User: Which surface of this Pseudomonas jacalin-type lectin domain-containing protein does my minibinder cover?

Target: MSRALQLNPSIMRINDPAFLTATINGGTGPHLRIIKVPSPLNFNSTSTPSLTWKTYPQGELLVLSAGHTKNGTTVRFEIVFFVKPLTGQYPISGDSDRNALTYYSDPVAGTLHKGVEGTLNIEYDEINETLRGTFYGRFDQGGVEGADLFPINGEFLAYGGQSSKKSK

Starting binder: EREREREKERIKKMLKGPFRKMLRKLRKQIRFVRRLMRLLSSSSPPPPPPPSSSPVSEEEFQALVDKVYALELQQYRILQEIDR

Backbone model:
């Protein structure tokens, strides 16, 4: 498959629209509503997800960012890479010694949920800067100790090079 | 060799303990700031013409998220230096 794609790398997947879809806290009852667990949501990115390098004093991060806007407020799912991604399976871990992290945020609730268990499967095309994959994760309740985790499972496709931030 | 591996393990343990606790506190601060802003909005009924429109609040929230990402990057770099 990948060798056939070398013949026409600029044409591959050009028709595929970028997206991120996920089930936020799906299939669980409301027994976690006392602790800041998000209400169940079928997340469907409402604008084109971005894949951009962001600069910090400590270096650069590659951030996939997808927003779901409803009723004037936006919840956001982000995948953060500390180095150029490689095709393969990544653990979703709460430890920063991993190459990738996952976050779900809600600015109205003021919560930032970190993925702490699970699996992220990605396919990265370096030539076209295309990142696609699936994730099955369990997320914390925004730093609350001892709180139950909730599931977020989904899939995505995003393209880099759409932002002028990397092109100087 | 064995001593070097024990030292690496001690450093990793410190980073996963105290540093993780700091990151959790920062994420709790995000929650506290948003909660405080919500309480001020609801308990100040002579609401000045709402300066707390969503865009400003979301920008501050995103800045706090960016601070979390910067700290995660710092921890990642320290762990990579240890493993070199």
């Amino acid at each position: 498959m990948s060798r056939a794609l070398q013949l026409n790398p600029s044409i591959m997947r050009i028709n595929d629209p970028a997206f991120l879809t996920a089930t936020i806290n799906g299939g669980t009852g409301p027994h976690l509503r006392i602790i800041k667990v998000p209400s169940p949501l079928n997340f469907n990115s409402t604008s084109t997800p971005s894949l951009t390098w962001k600069t910090y004093p400590q270096g650069e991060l590659l951030v996939l960012s997808a927003g779901h806007t409803k009723n004037g407020t936006t919840v956001r799912f982000e995948i953060v890479f500390f180095v150029k991604p490689l095709t393969g399976q990544y653990p979703i871990s709460g430890d920063s010694d991993r190459n990738a992290l996952t976050y779900y945020s809600d600015p109205v609730a003021g919560t930032l949920h970190k993925g702490v268990e699970g699996t992220l499967n990605i396919e990265y095309d370096e030539i076209n800067e295309t990142l696609r994959g699936t994730f099955y994760g369990r997320f914390d309740q925004g730093g609350v100790e001892g709180a139950d985790l909730f599931p977020i499972n989904g899939e995505f496709l995003a393209y880099g090079g759409q932002s002028s931030k990397k092109s100087k | 060799e064995r001593e070097r591996e024990r030292e690496k393990e001690r450093i990793k343990k410190m980073l996963k303990g105290p540093f993780r606790k700091m990151l959790r506190k920062l994420r709790k601060q995000i929650r506290f700031v948003r909660r405080l802003m919500r309480l001020l909005s609801s308990s100040s009924p002579p609401p000045p013409p709402p300066p707390s429109s969503s865009p400003v609040s979301e920008e501050e929230f995103q800045a706090l998220v960016d601070k979390v990402y910067a700290l995660e990057l710092q921890q990642y770099r320290i762990l990579q230096e240890i493993d070199r």

Advisor: Two binder helices cover a face of strands and loops, including target Tyr56, Phe82, Tyr103 and Leu112. All structures and binding effects here are computed, not measured. Each variant is compared with the template, the best design so far.

User: Binder Ala70 touches target Tyr56, Leu73 sits against target Gln58, Gly59, Leu61 and Phe82, and Arg77 grazes target Gln58. Would p.Ala70Gly/p.Leu73Phe/p.Arg77Lys make the binder better?

Advisor: Probably not; it looks unchanged, so the template stays. Phe73 adds target Tyr56 and Glu60, while Gly70 and Lys77 meet target Gln58. Gains and losses may cancel.

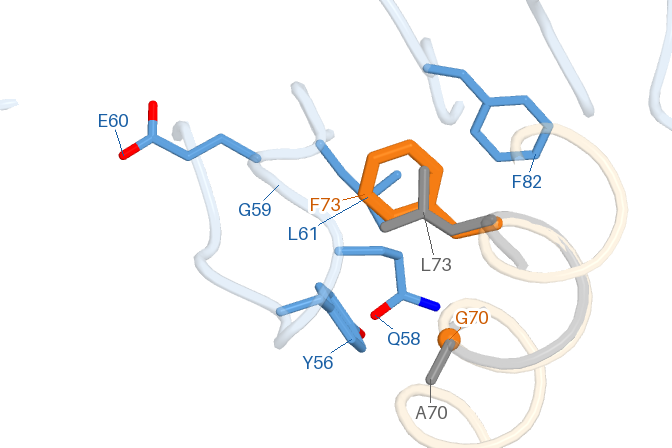
Substitutions p.Ala70Gly/p.Leu73Phe near target Tyr56 and Phe82, with old side chains gray, new ones orange and target residues blue. In every panel, a dashed line is a polar contact in that particular model; the text follows the consensus of the predictions, so the two can differ.

User: Binder Arg35 has no steady contact; Glu72 pairs with target Lys114 and hydrogen-bonds to target Ser96 and Tyr103. Does p.Arg35Glu/p.Glu72Trp represent an improvement?

Advisor: No, a large predicted regression. Trp72 keeps the bond to target Tyr103 but loses the other two, and first-helix contacts fall away. Its bulk may shift the binder, though the charge reversal at 35 could contribute.

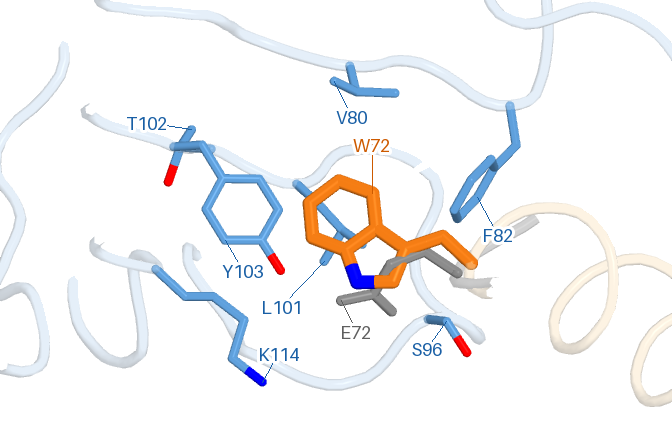
Substitution p.Glu72Trp among target Phe82, Tyr103 and Lys114.

User: Binder Met37 has no lasting target contact. Could p.Met37Leu tighten the hold?

Advisor: No, the predicted hold stays similar. Leu37 doesn't engage the target either.

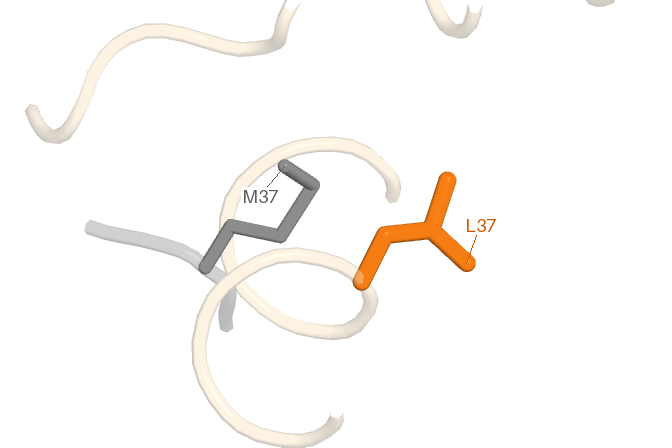
Substitution p.Met37Leu, with the old binder laid onto the new pose and no target residue close enough to draw.

User: Binder Ile30 brushes target Gly110 and Leu112; Arg34 hydrogen-bonds to the backbone of target Pro107 and Val108. What's p.Ile30Leu/p.Arg34Gly likely to do to binding?

Advisor: Likely enhance it, and this becomes the template. Leu30 rests on target Leu112, Gly34 hardly makes contact, and binder Met37 reaches target Pro107. Removing the long arginine may let the helix settle, but neither substitution is isolated.

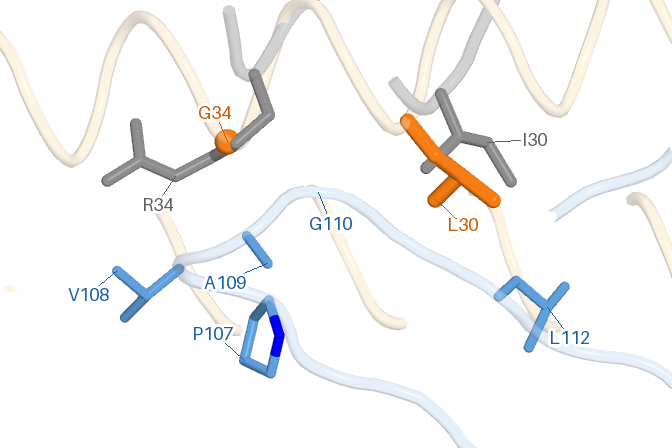
Substitutions p.Ile30Leu/p.Arg34Gly beside target Pro107, Val108 and Leu112.

User: Binder Leu73 now touches target Tyr56, Gln58, Gly59, Leu61 and Phe82. Rate p.Leu73Phe alone as positive, negative or null for affinity.

Advisor: Positive, by prediction, and it joins the template. Phe73 keeps those neighbors and adds target Glu60. The broader ring probably fills this partly aromatic patch better; earlier, its companions or the different template may have masked that.

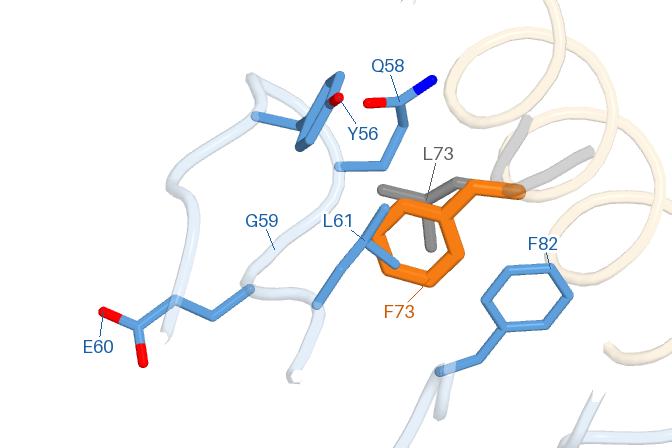
Substitution p.Leu73Phe against target Tyr56, Leu61 and Phe82.

User: Binder Lys16 and Ser54 lack steady contacts here; Tyr76 lies against target Phe82 and the Asp97 to Asn99 loop. Would p.Lys16Arg/p.Ser54Asn/p.Tyr76His be better?

Advisor: Probably not; it looks unchanged. Arg16 and Asn54 remain unengaged. His76 still touches target Phe82 and hydrogen-bonds to the backbone of target Ser96 and Arg98, perhaps an even trade for the larger ring.

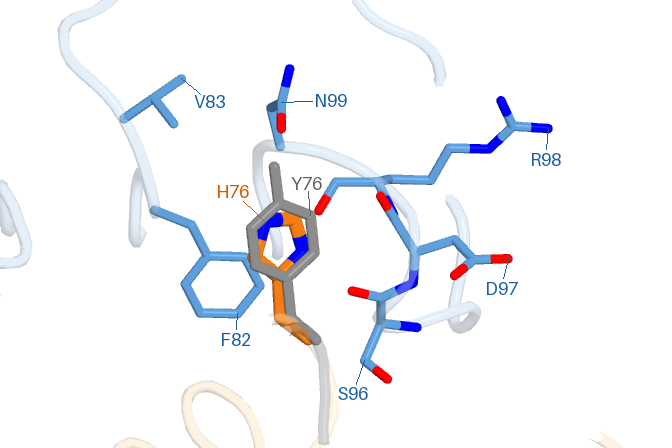
Substitution p.Tyr76His near target Phe82, Ser96 and Arg98.

User: Binder Arg38 hydrogen-bonds to target Val108's backbone, and Phe61 covers target Ser105 to Pro107. Tyr69 touches target Val80 and Tyr103 and hydrogen-bonds to target Glu78. Does p.Arg38Ser/p.Phe61Tyr/p.Tyr69Trp improve binding?

Advisor: No, the prediction is a severe regression. Ser38 and Trp69 lose those hydrogen bonds, while Tyr61 gains backbone bonds to target Asp106 and Thr111. Trp69 extends to target Lys54 and Val63. Larger rings may fit poorly, but no single cause is established.

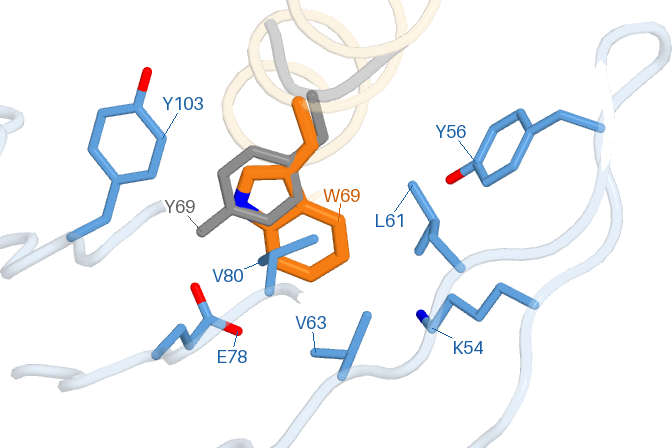
Substitution p.Tyr69Trp among target Lys54, Glu78, Val80 and Tyr103.

User: Binder Leu30 meets target Leu112, Ala70 meets target Tyr56, and Phe73 fills the patch by target Phe82. Could p.Leu30Ala/p.Ala70Gly/p.Phe73Pro give a tighter hold?

Advisor: No, a far looser predicted hold, with no reliable placement of the binder. All three remove nonpolar surface, and proline, especially near a glycine, plausibly disrupts the helix.

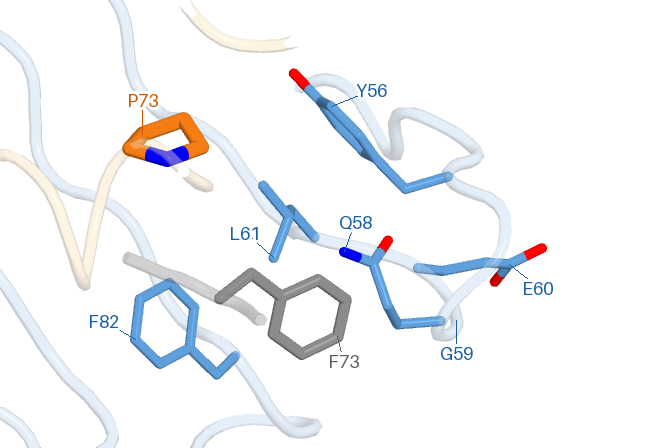
Substitution p.Phe73Pro, with the variant laid onto the earlier pose by target Tyr56, Leu61 and Phe82.

User: Binder Glu58 hydrogen-bonds to target Thr74, and Tyr69 to target Glu78. What's p.Glu58Gln/p.Tyr69Phe likely to do?

Advisor: Likely nothing. Gln58 bonds to the backbone of target Gly72 and Thr74. Phe69 loses the hydrogen bond but keeps the packing, suggesting the ring matters more than the hydroxyl.

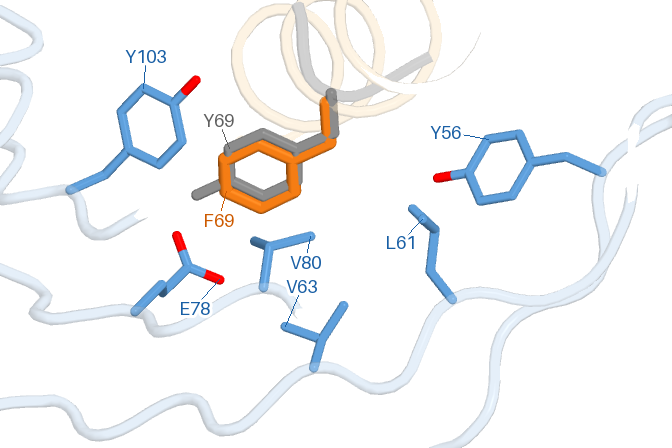
Substitution p.Tyr69Phe near target Glu78, Val80 and Tyr103.

User: Binder Glu58 and Tyr69 retain those bonds in the template, with Ala70 on target Tyr56. How does p.Glu58Ser/p.Tyr69Leu/p.Ala70Thr rate for affinity?

Advisor: Negative, most likely. Ser58 loses steady contact, Leu69 keeps only target Val80, and Thr70 stays on target Tyr56. Reduced reach at 58 and 69 could explain it.

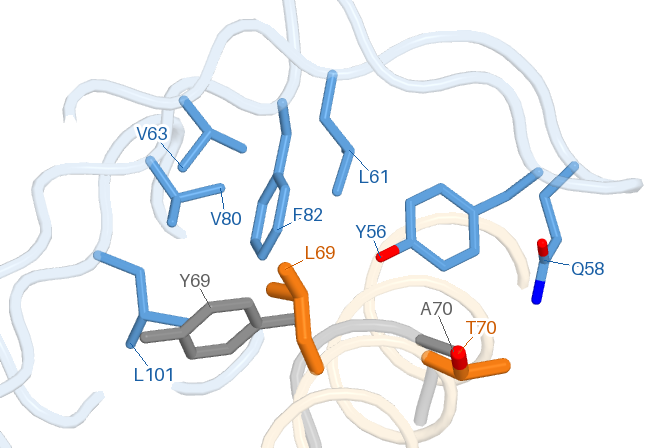
Substitutions p.Tyr69Leu/p.Ala70Thr near target Tyr56 and Val80.

User: Binder Tyr76 spans target Phe82, Asp97, Arg98 and Asn99. Would p.Tyr76Glu make the binder better?

Advisor: Probably not; it looks worse. Glu76 forms a salt bridge with target Arg98 but leaves target Asp97 and Asn99, and binder Gln75 releases target Ser96. A charge pair apparently cannot replace a ring against this loop.

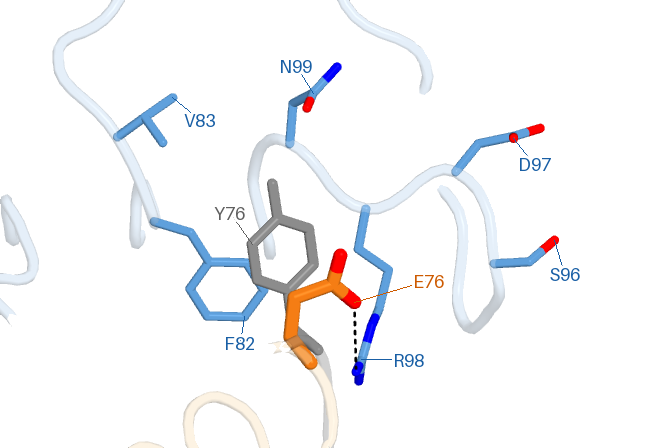
Substitution p.Tyr76Glu beside target Phe82, Asp97 and Arg98.

User: Binder Gln62 hydrogen-bonds to target Glu78. Is p.Gln62Arg an improvement?

Advisor: No; predicted binding is neither better nor worse. Arg62 forms a salt bridge with target Glu78 but approaches target Arg76, so repulsion may offset attraction.

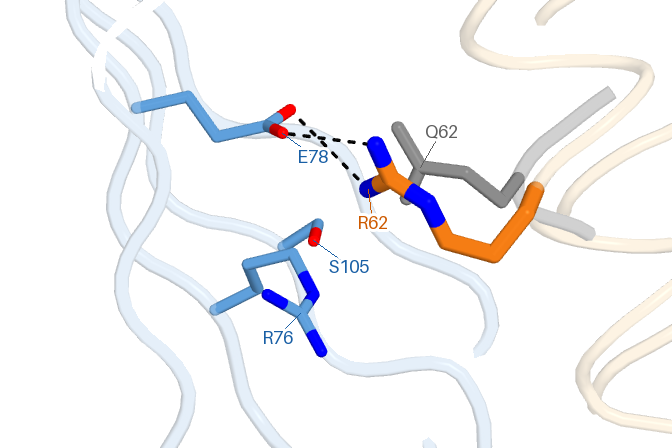
Substitution p.Gln62Arg near target Arg76 and Glu78.

User: Binder Gln62 still bonds to target Glu78, and Gln74 skims target Gln58. Could p.Gln62Arg/p.Gln74Lys tighten the hold?

Advisor: No, the modelled hold stays similar. Arg62 meets the same mixed charges, and Lys74 leans on target Gln58 without evident benefit.

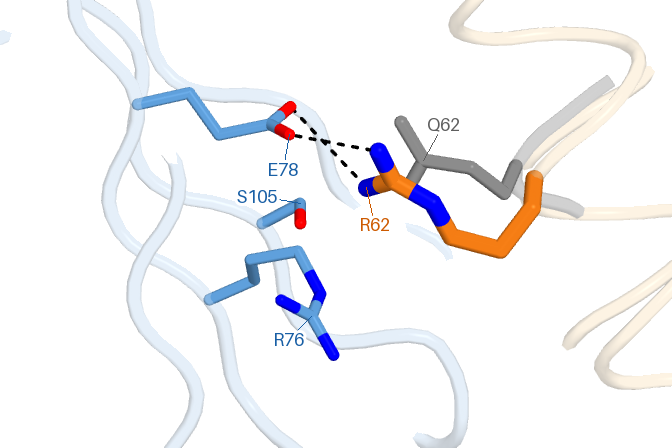
Substitution p.Gln62Arg by target Arg76, Glu78 and Ser105.

User: Binder Arg27 hydrogen-bonds to target Gly142's backbone, Glu58 to target Thr74, and Tyr76 lies along target Asp97 to Asn99. What's p.Arg27Tyr/p.Glu58Gln/p.Tyr76His likely to do?

Advisor: Likely enhance binding, making this the template. Tyr27 covers target Leu112 and Gly142, while Gln58 and His76 regain their earlier backbone bonds. Those two appeared in neutral variants, so Tyr27's nonpolar contact is a plausible contributor, though never isolated.

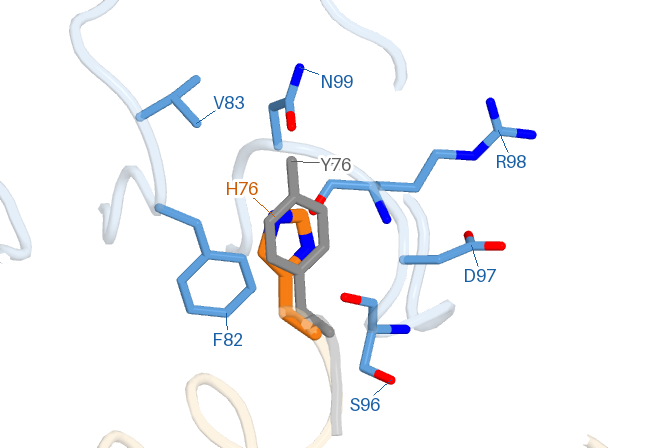
Substitution p.Tyr76His with target Phe82 and Ser96 to Asn99.

User: Binder Ala70 touches target Tyr56, and its backbone bonds to target Gln58. Rate p.Ala70Gly for affinity.

Advisor: Null, most likely. Gly70 scarcely reaches either, so the methyl group seems dispensable.

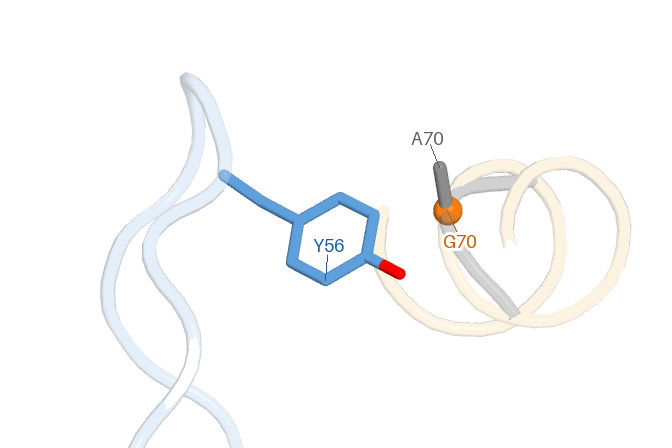
Substitution p.Ala70Gly beside target Tyr56.

User: Binder Glu72 engages target Leu101, Tyr103 and Lys114; Arg77 hydrogen-bonds to target Gln58's backbone. Would p.Glu72Met/p.Arg77Asn be better?

Advisor: Probably not; it looks unchanged. Met72 keeps only target Leu101, and Asn77 just grazes target Gln58. The lost salt bridge alone therefore seems unlikely to explain the earlier tryptophan variant's decline.

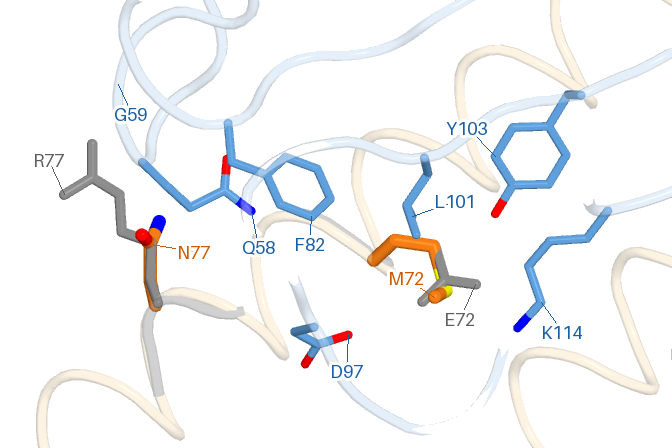
Substitutions p.Glu72Met/p.Arg77Asn near target Gln58, Leu101 and Lys114.

User: Which design comes out best?

Advisor: The template carrying p.Arg27Tyr/p.Ile30Leu/p.Arg34Gly/p.Glu58Gln/p.Leu73Phe/p.Tyr76His is predicted to bind far better than the start, with a confidently modelled interface.

Final binder: EREREREKERIKKMLKGPFRKMLRKLYKQLRFVGRLMRLLSSSSPPPPPPPSSSPVSQEEFQALVDKVYALEFQQHRILQEIDR

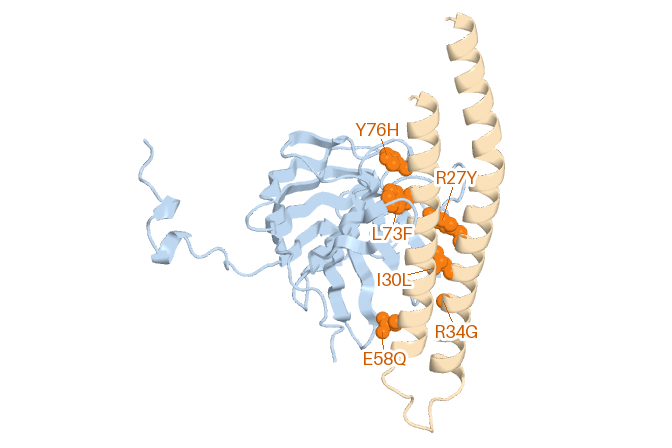
The final complex, target pale blue and binder pale orange, with side chains differing from the start as orange spheres.

User: What does this target want from a binder?

Advisor: The predictions favor well-fitted rings on the second helix: phenylalanine at binder 73 against target Tyr56, Leu61 and Phe82; tyrosine or phenylalanine at 69 over target Val80 and Tyr103; and histidine or tyrosine at 76 along the target's Asp97 loop. The best model also keeps binder Phe61 on target Pro107 and a long polar side chain at 58 reaching target Thr74.

On the first helix, they favor Tyr27 and Leu30 over target Leu112, together with Gly34, although these arrive in combinations. Added salt bridges bring no predicted gain. Avoid glutamate at binder 76 and, on evidence from combined substitutions, proline at 73, tryptophan at 69 or 72, and shortening 58 and 69 together.